The starting design was an 80-residue minibinder that sat against the strands of a DUF2553 domain-containing protein from Neobacillus. Everything said here about structure and binding comes from computed predictions, not from measurement.

Target sequence: MDYSYEELVRDIKMGHEIEFSYKGKIYGTLNVKEGFGLGENNKEFVFYKNPQELLDNGTINGKKLKDIWDKVEIITIF

Starting binder sequence: QNRYKLYISVRALMRPAKRGVYREWKELLKRLAERALAEVPGYTMSDIDRVEFVFDGDEVTVTLFFNDDTTYTATLRKNQ

The predicted pose of the binder on its target:
């Protein structure tokens, strides 16, 4: 995978929104008026107050993004 | 057959594509949002917080979420 976790951290803090797949499901991040969101594209997003809170506390299947990032595939970087 | 849902903030949608491979896709999404917006007099792109796209074959349902908490939903064809 050519998109590192460190690049993800930088991009979320800049306001980019990343769409990716993990274990056959599609997920995304958001930067909207509710805050910084993480969620599956067909379900409700969980929102955090800032990028660091999302990175520290956001989970997919109970795992943090840092712990799964080597197994994701990037779909779109917005 | 497969419904594909995408949420994106208007800020990210309007940002130049980070990589060239995403340029055509982002331009399509931007054009669809603009077509839906044209149906709502009195609002501009800067009034939108985020957009939901639901793709189902040739149809796309576009929901505009405005900063004032109103919403508008349009059903469009992708190539019109």
């Amino acid at each position: 995978m050519d998109y590192s976790y460190e690049e993800l951290v930088r991009d979320i803090k800049m306001g980019h929104e990343i769409e990716f797949s993990y274990k056959g499901k599609i997920y995304g991040t958001l930067n909207v008026k509710e805050g910084f969101g993480l969620g599956e594209n067909n379900k409700e997003f969980v929102f955090y107050k800032n990028p660091q809170e999302l990175l520290d506390n956001g989970t997919i299947n109970g795992k943090k993004l840092k712990d799964i990032w080597d197994k994701v595939e990037i779909i779109t970087i917005f | 057959q497969n419904r594909y849902k995408l949420y994106i903030s208007v800020r990210a949608l309007m940002r130049p594509a980070k990589r060239g491979v995403y340029r055509e896709w982002k331009e399509l999404l931007k054009r669809l949002a603009e077509r839906a917006l044209a149906e709502v007099p009195g609002y501009t792109m800067s009034d939108i917080d985020r957009v939901e796209f639901v793709f189902d074959g040739d149809e796309v349902t576009v929901t505009l979420f405005f900063n004032d908490d109103t919403t508008y939903t349009a059903t469009l064809r992708k190539n019109q």

The binder's first strand ran past target E17, E19, L30 and N41. Binder L6, I8, A12, W25, K26 and L29 gathered around target F78, while K18 reached target D11, and D49, N67 and D69 met target K33. Each mutation was made in the working design, the best one up to that point, and compared with it.

A12L, in the binder's first helix, was predicted to bind far worse. Alanine had rested against target E17 and F78, and with leucine no reliable binding arrangement emerged. The space probably could not take a large, branched side chain.

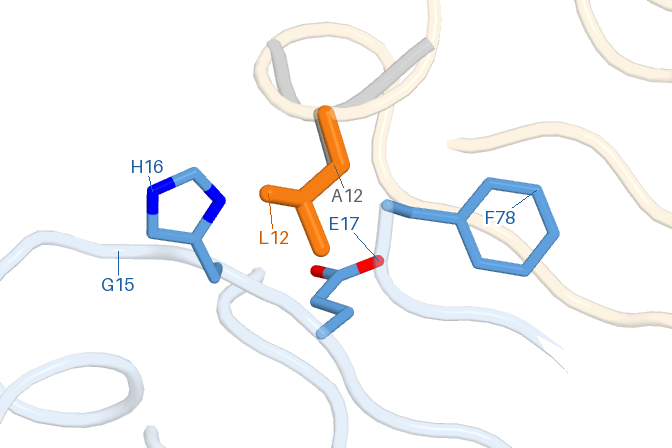
A12L overlaid on the earlier pose near target G15, H16, E17 and F78, with the old side chain in gray, the new one in orange and target residues in blue. Dashes in these pictures mark polar contacts in a single prediction; only those that persist from model to model count as bonds in the text.

With L6Q, in the first strand, computed binding fell sharply. Glutamine still lay against target F78, as leucine had, but binder Y4 stopped packing against target E19, and K5 gained contact with target N42. A polar amide was presumably a poorer partner for the aromatic ring than leucine.

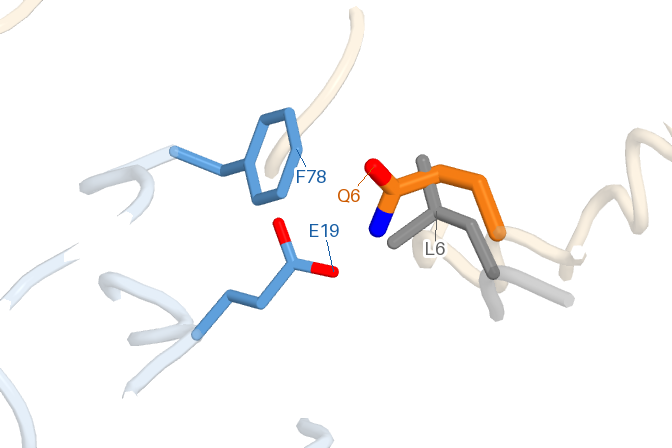
L6Q beside target E19 and F78.

D69Y, in the fourth strand, left computed binding about level. A salt bridge to target K33 gave way to tyrosine packing against the same lysine. Either the two interactions were of similar worth or neither contributed much.

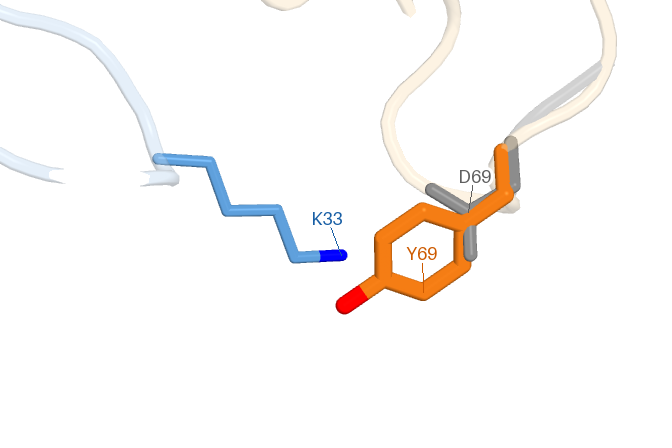
D69Y with target K33.

The K18M design was predicted to bind much worse. From the loop after the first helix, lysine had lain along target D11, H16 and I77 and formed a salt bridge with D11. The methionine variant could not be placed on the target with confidence. Since methionine keeps a long, flexible chain, the missing positive charge was the likely cause.

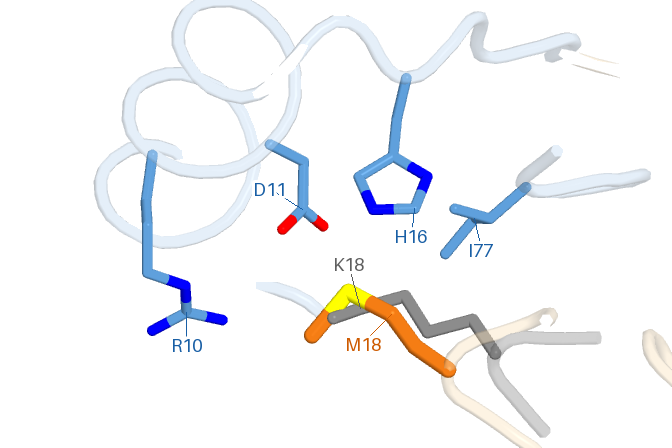
K18M among target R10, D11, H16 and I77.

Computed binding dropped steeply with S9R, at the end of the first strand. Serine had hydrogen-bonded to target E17 through both backbone and side chain, whereas the arginine design had no dependable pose. Arginine can pair with glutamate, but it may have been too long to stand in for the short hydroxyl.

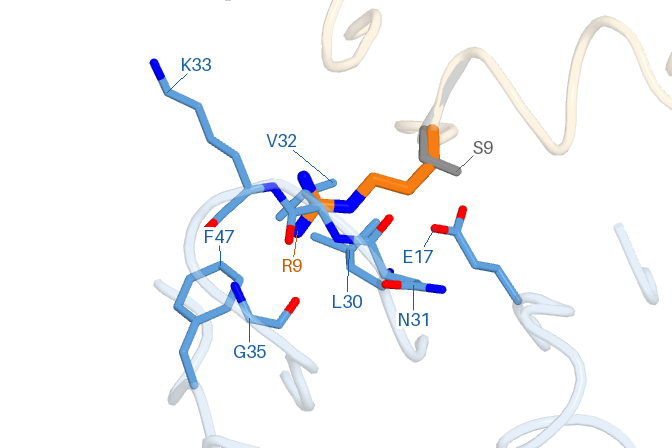
S9R overlaid on the earlier pose, with target E17, L30, N31, V32, K33, G35 and F47.

S9A, too, was predicted to bind far worse, and its position on the target was uncertain. Alanine adds no bulk and can still make backbone hydrogen bonds, so crowding could not account for both mutations. What they shared was loss of the hydroxyl, which suggested that its bond to target E17 helped fix the strand in place.

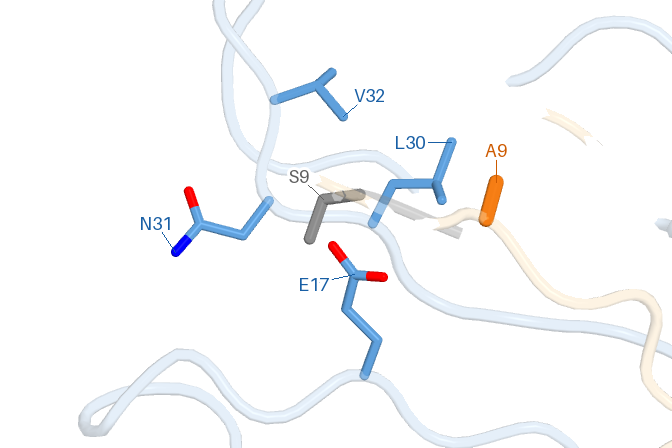
S9A overlaid on the earlier pose, with target E17, L30, N31 and V32.

For Y7V, in the first strand, computed binding was essentially unchanged. Tyrosine had touched target L30 and F45, and valine kept only L30. The reach to F45 appeared dispensable, at least with a nonpolar residue well suited to a strand in its place.

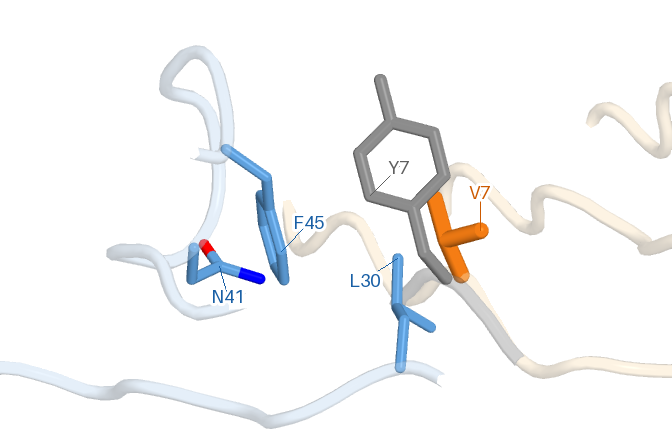
Y7V near target L30, N41 and F45.

K5D, in the same strand, was predicted to bind worse. The backbone hydrogen bond to target N41 survived and aspartate added contact with target N42, so the contacts did not explain the decline. Possible causes were a new negative charge near an acidic target and aspartate's poor fit to strands.

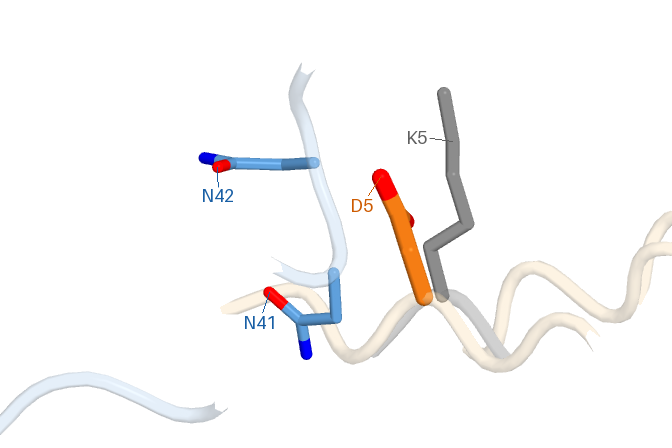
K5D alongside target N41 and N42.

R11V, in the first helix, sent computed binding down a long way. Arginine had hydrogen-bonded to both the backbone and side chain of target N31, while valine made no lasting contact. Valine lacks the reach and the donor groups for those bonds, and may also have weakened the helix.

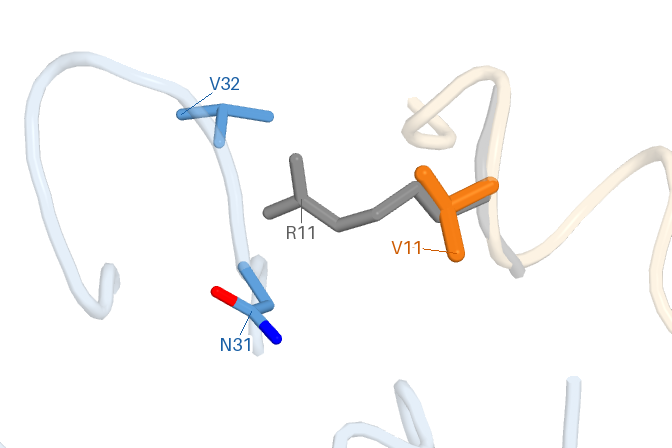
R11V with target N31 and V32.

The A12Q design was predicted to bind much worse. In place of alanine's fit against target E17 and F78, there was no trustworthy pose. Polar glutamine thus fared like nonpolar leucine, pointing to size as the shared problem.

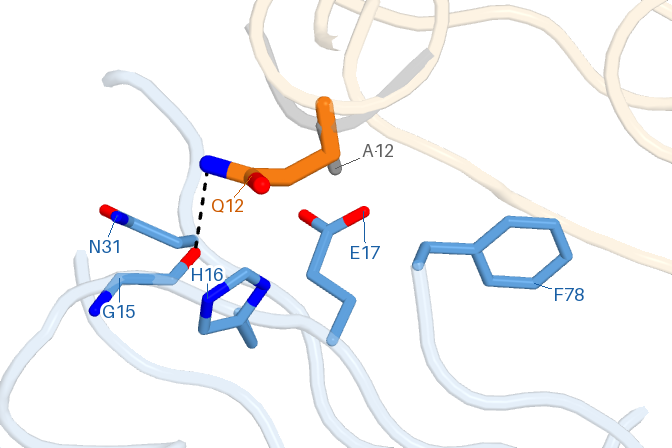
A12Q among target G15, H16, E17, N31 and F78.

With R19A, in the loop beside K18, computed binding fell heavily. Arginine had only grazed target D2, Y3, E7 and I77, and alanine had no consistent contact. Such light contacts hardly explained the size of the loss, although attraction to the acidic D2 and E7 may have mattered.

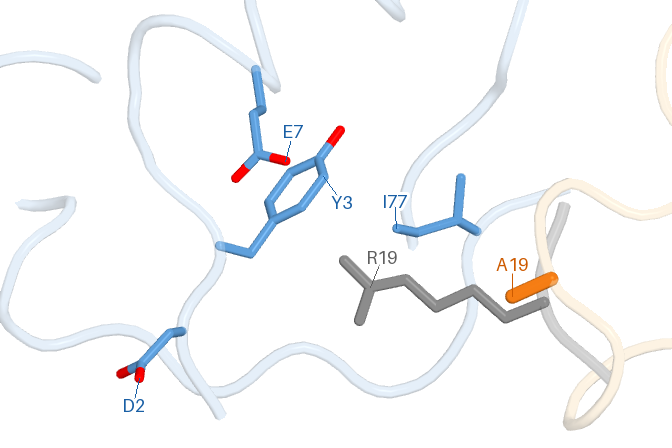
R19A near target D2, Y3, E7 and I77.

I8V, in the first strand, was predicted to bind better and became the working design. Valine, like isoleucine, packed against target F78. Binder L13 now reached that ring as well, while W25 lost touch with it. Removing one methyl group may have let the nonpolar cluster settle more comfortably around F78.

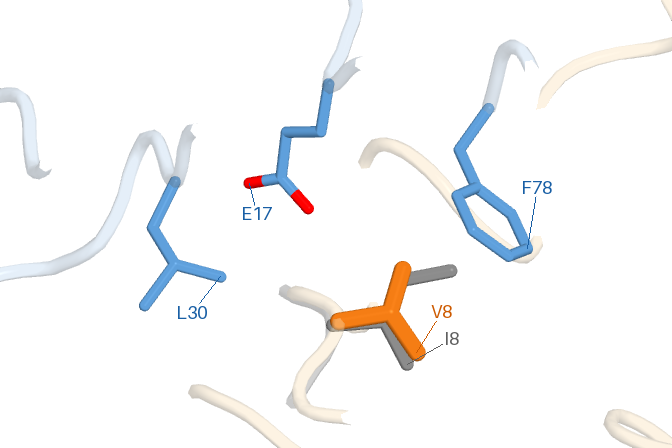
I8V with target E17, L30 and F78.

N67Q, made in a loop of the design carrying I8V, was predicted to bind about equally well and was not kept. Both residues formed a backbone hydrogen bond with target K33, an interaction that need not depend on side-chain length.

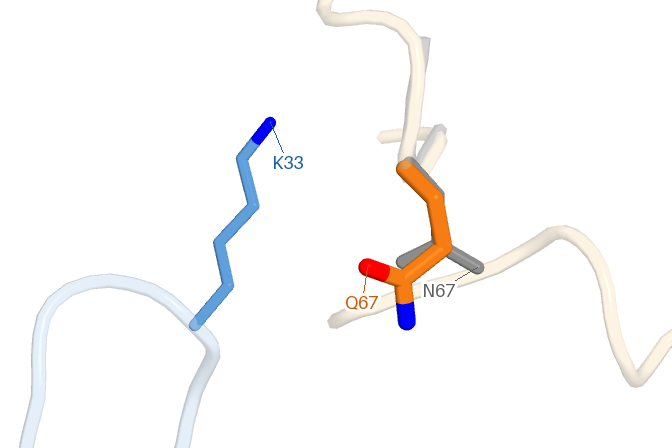
N67Q beside target K33.

Computed binding went up with Y22F, in the second helix, and this mutation joined I8V in the working design. Tyrosine had packed against target T76 and I77, and phenylalanine extended the contact to target M1 and I75. Without the hydroxyl, the ring probably sat better on this largely nonpolar patch. Elsewhere, target E34 lost both a salt bridge with binder R50 and an unfavorable closeness to binder D49.

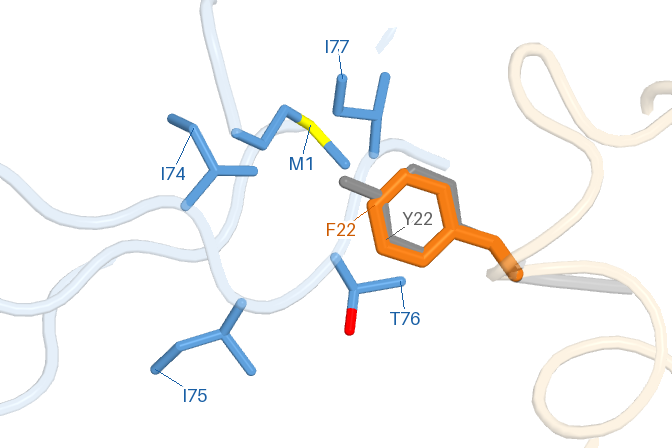
Y22F among target M1, I74, I75, T76 and I77.

L6Y was predicted to bind far worse. Leucine's contact with target F78 was replaced by tyrosine's with target E19, and binder Y4 again stopped packing against E19. A new hydrogen bond from binder S9 to the backbone of target N31 evidently did not compensate. Together with L6Q, this suggested that the position needed a compact, nonpolar side chain against F78.

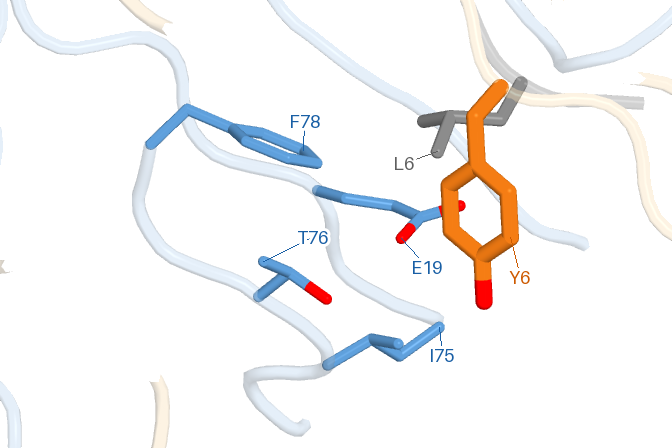
L6Y with target E19, I75, T76 and F78.

Computed binding went down with A12S. Serine kept alanine's contact with target F78 and hydrogen-bonded to target E17, but binder L13 lost F78, and the hydrogen bond from binder R15 moved from the backbone of target M14 to that of G15. Even a hydroxyl seemed enough to disturb this tight spot, though the cost was smaller than with leucine or glutamine.

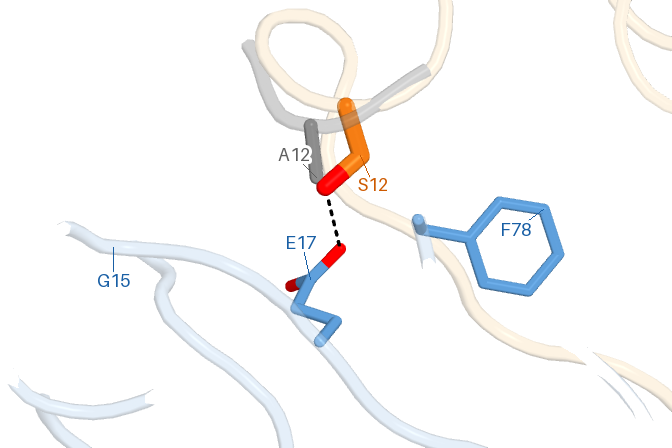
A12S near target G15, E17 and F78.

The best design overall carried I8V and Y22F. It had a confidently modelled interface and was predicted to bind far better than the starting design.

Final binder sequence: QNRYKLYVSVRALMRPAKRGVFREWKELLKRLAERALAEVPGYTMSDIDRVEFVFDGDEVTVTLFFNDDTTYTATLRKNQ

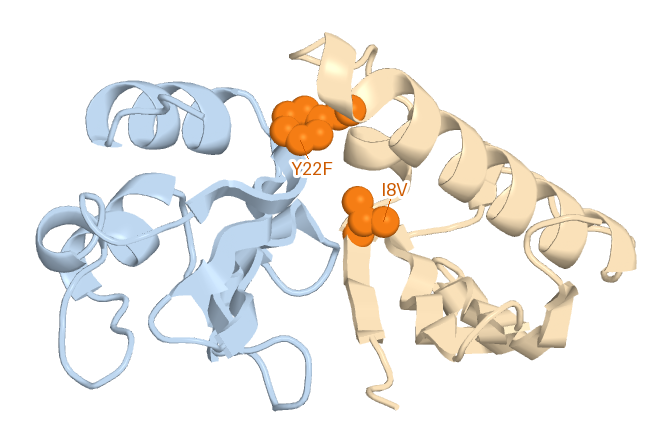
The whole final complex, with the target in pale blue, the binder in pale orange and the side chains that differ from the start as orange spheres.

For this target, the predictions favored a close nonpolar fit around its F78, supplied by leucine at binder position 6, valine at 8 and alanine at 12. They also favored phenylalanine at 22, against the target's M1 and I75 to I77. Around this core, they called for serine at 9 to hydrogen-bond with target E17, lysine at 18 to pair with target D11, and arginine at 19, which formed a salt bridge with target E7 in the final model. Arginine was preferred to valine at 11, although its bonds to target N31 were not among the final contacts, and lysine to aspartate at 5. Positions 7, 67 and 69 each tolerated the one substitution tried. By these predictions, the changes to avoid were anything larger than alanine at 12, polar or bulky residues at 6, loss of the hydroxyl at 9, and removal of positive charge at 5, 11, 18 or 19.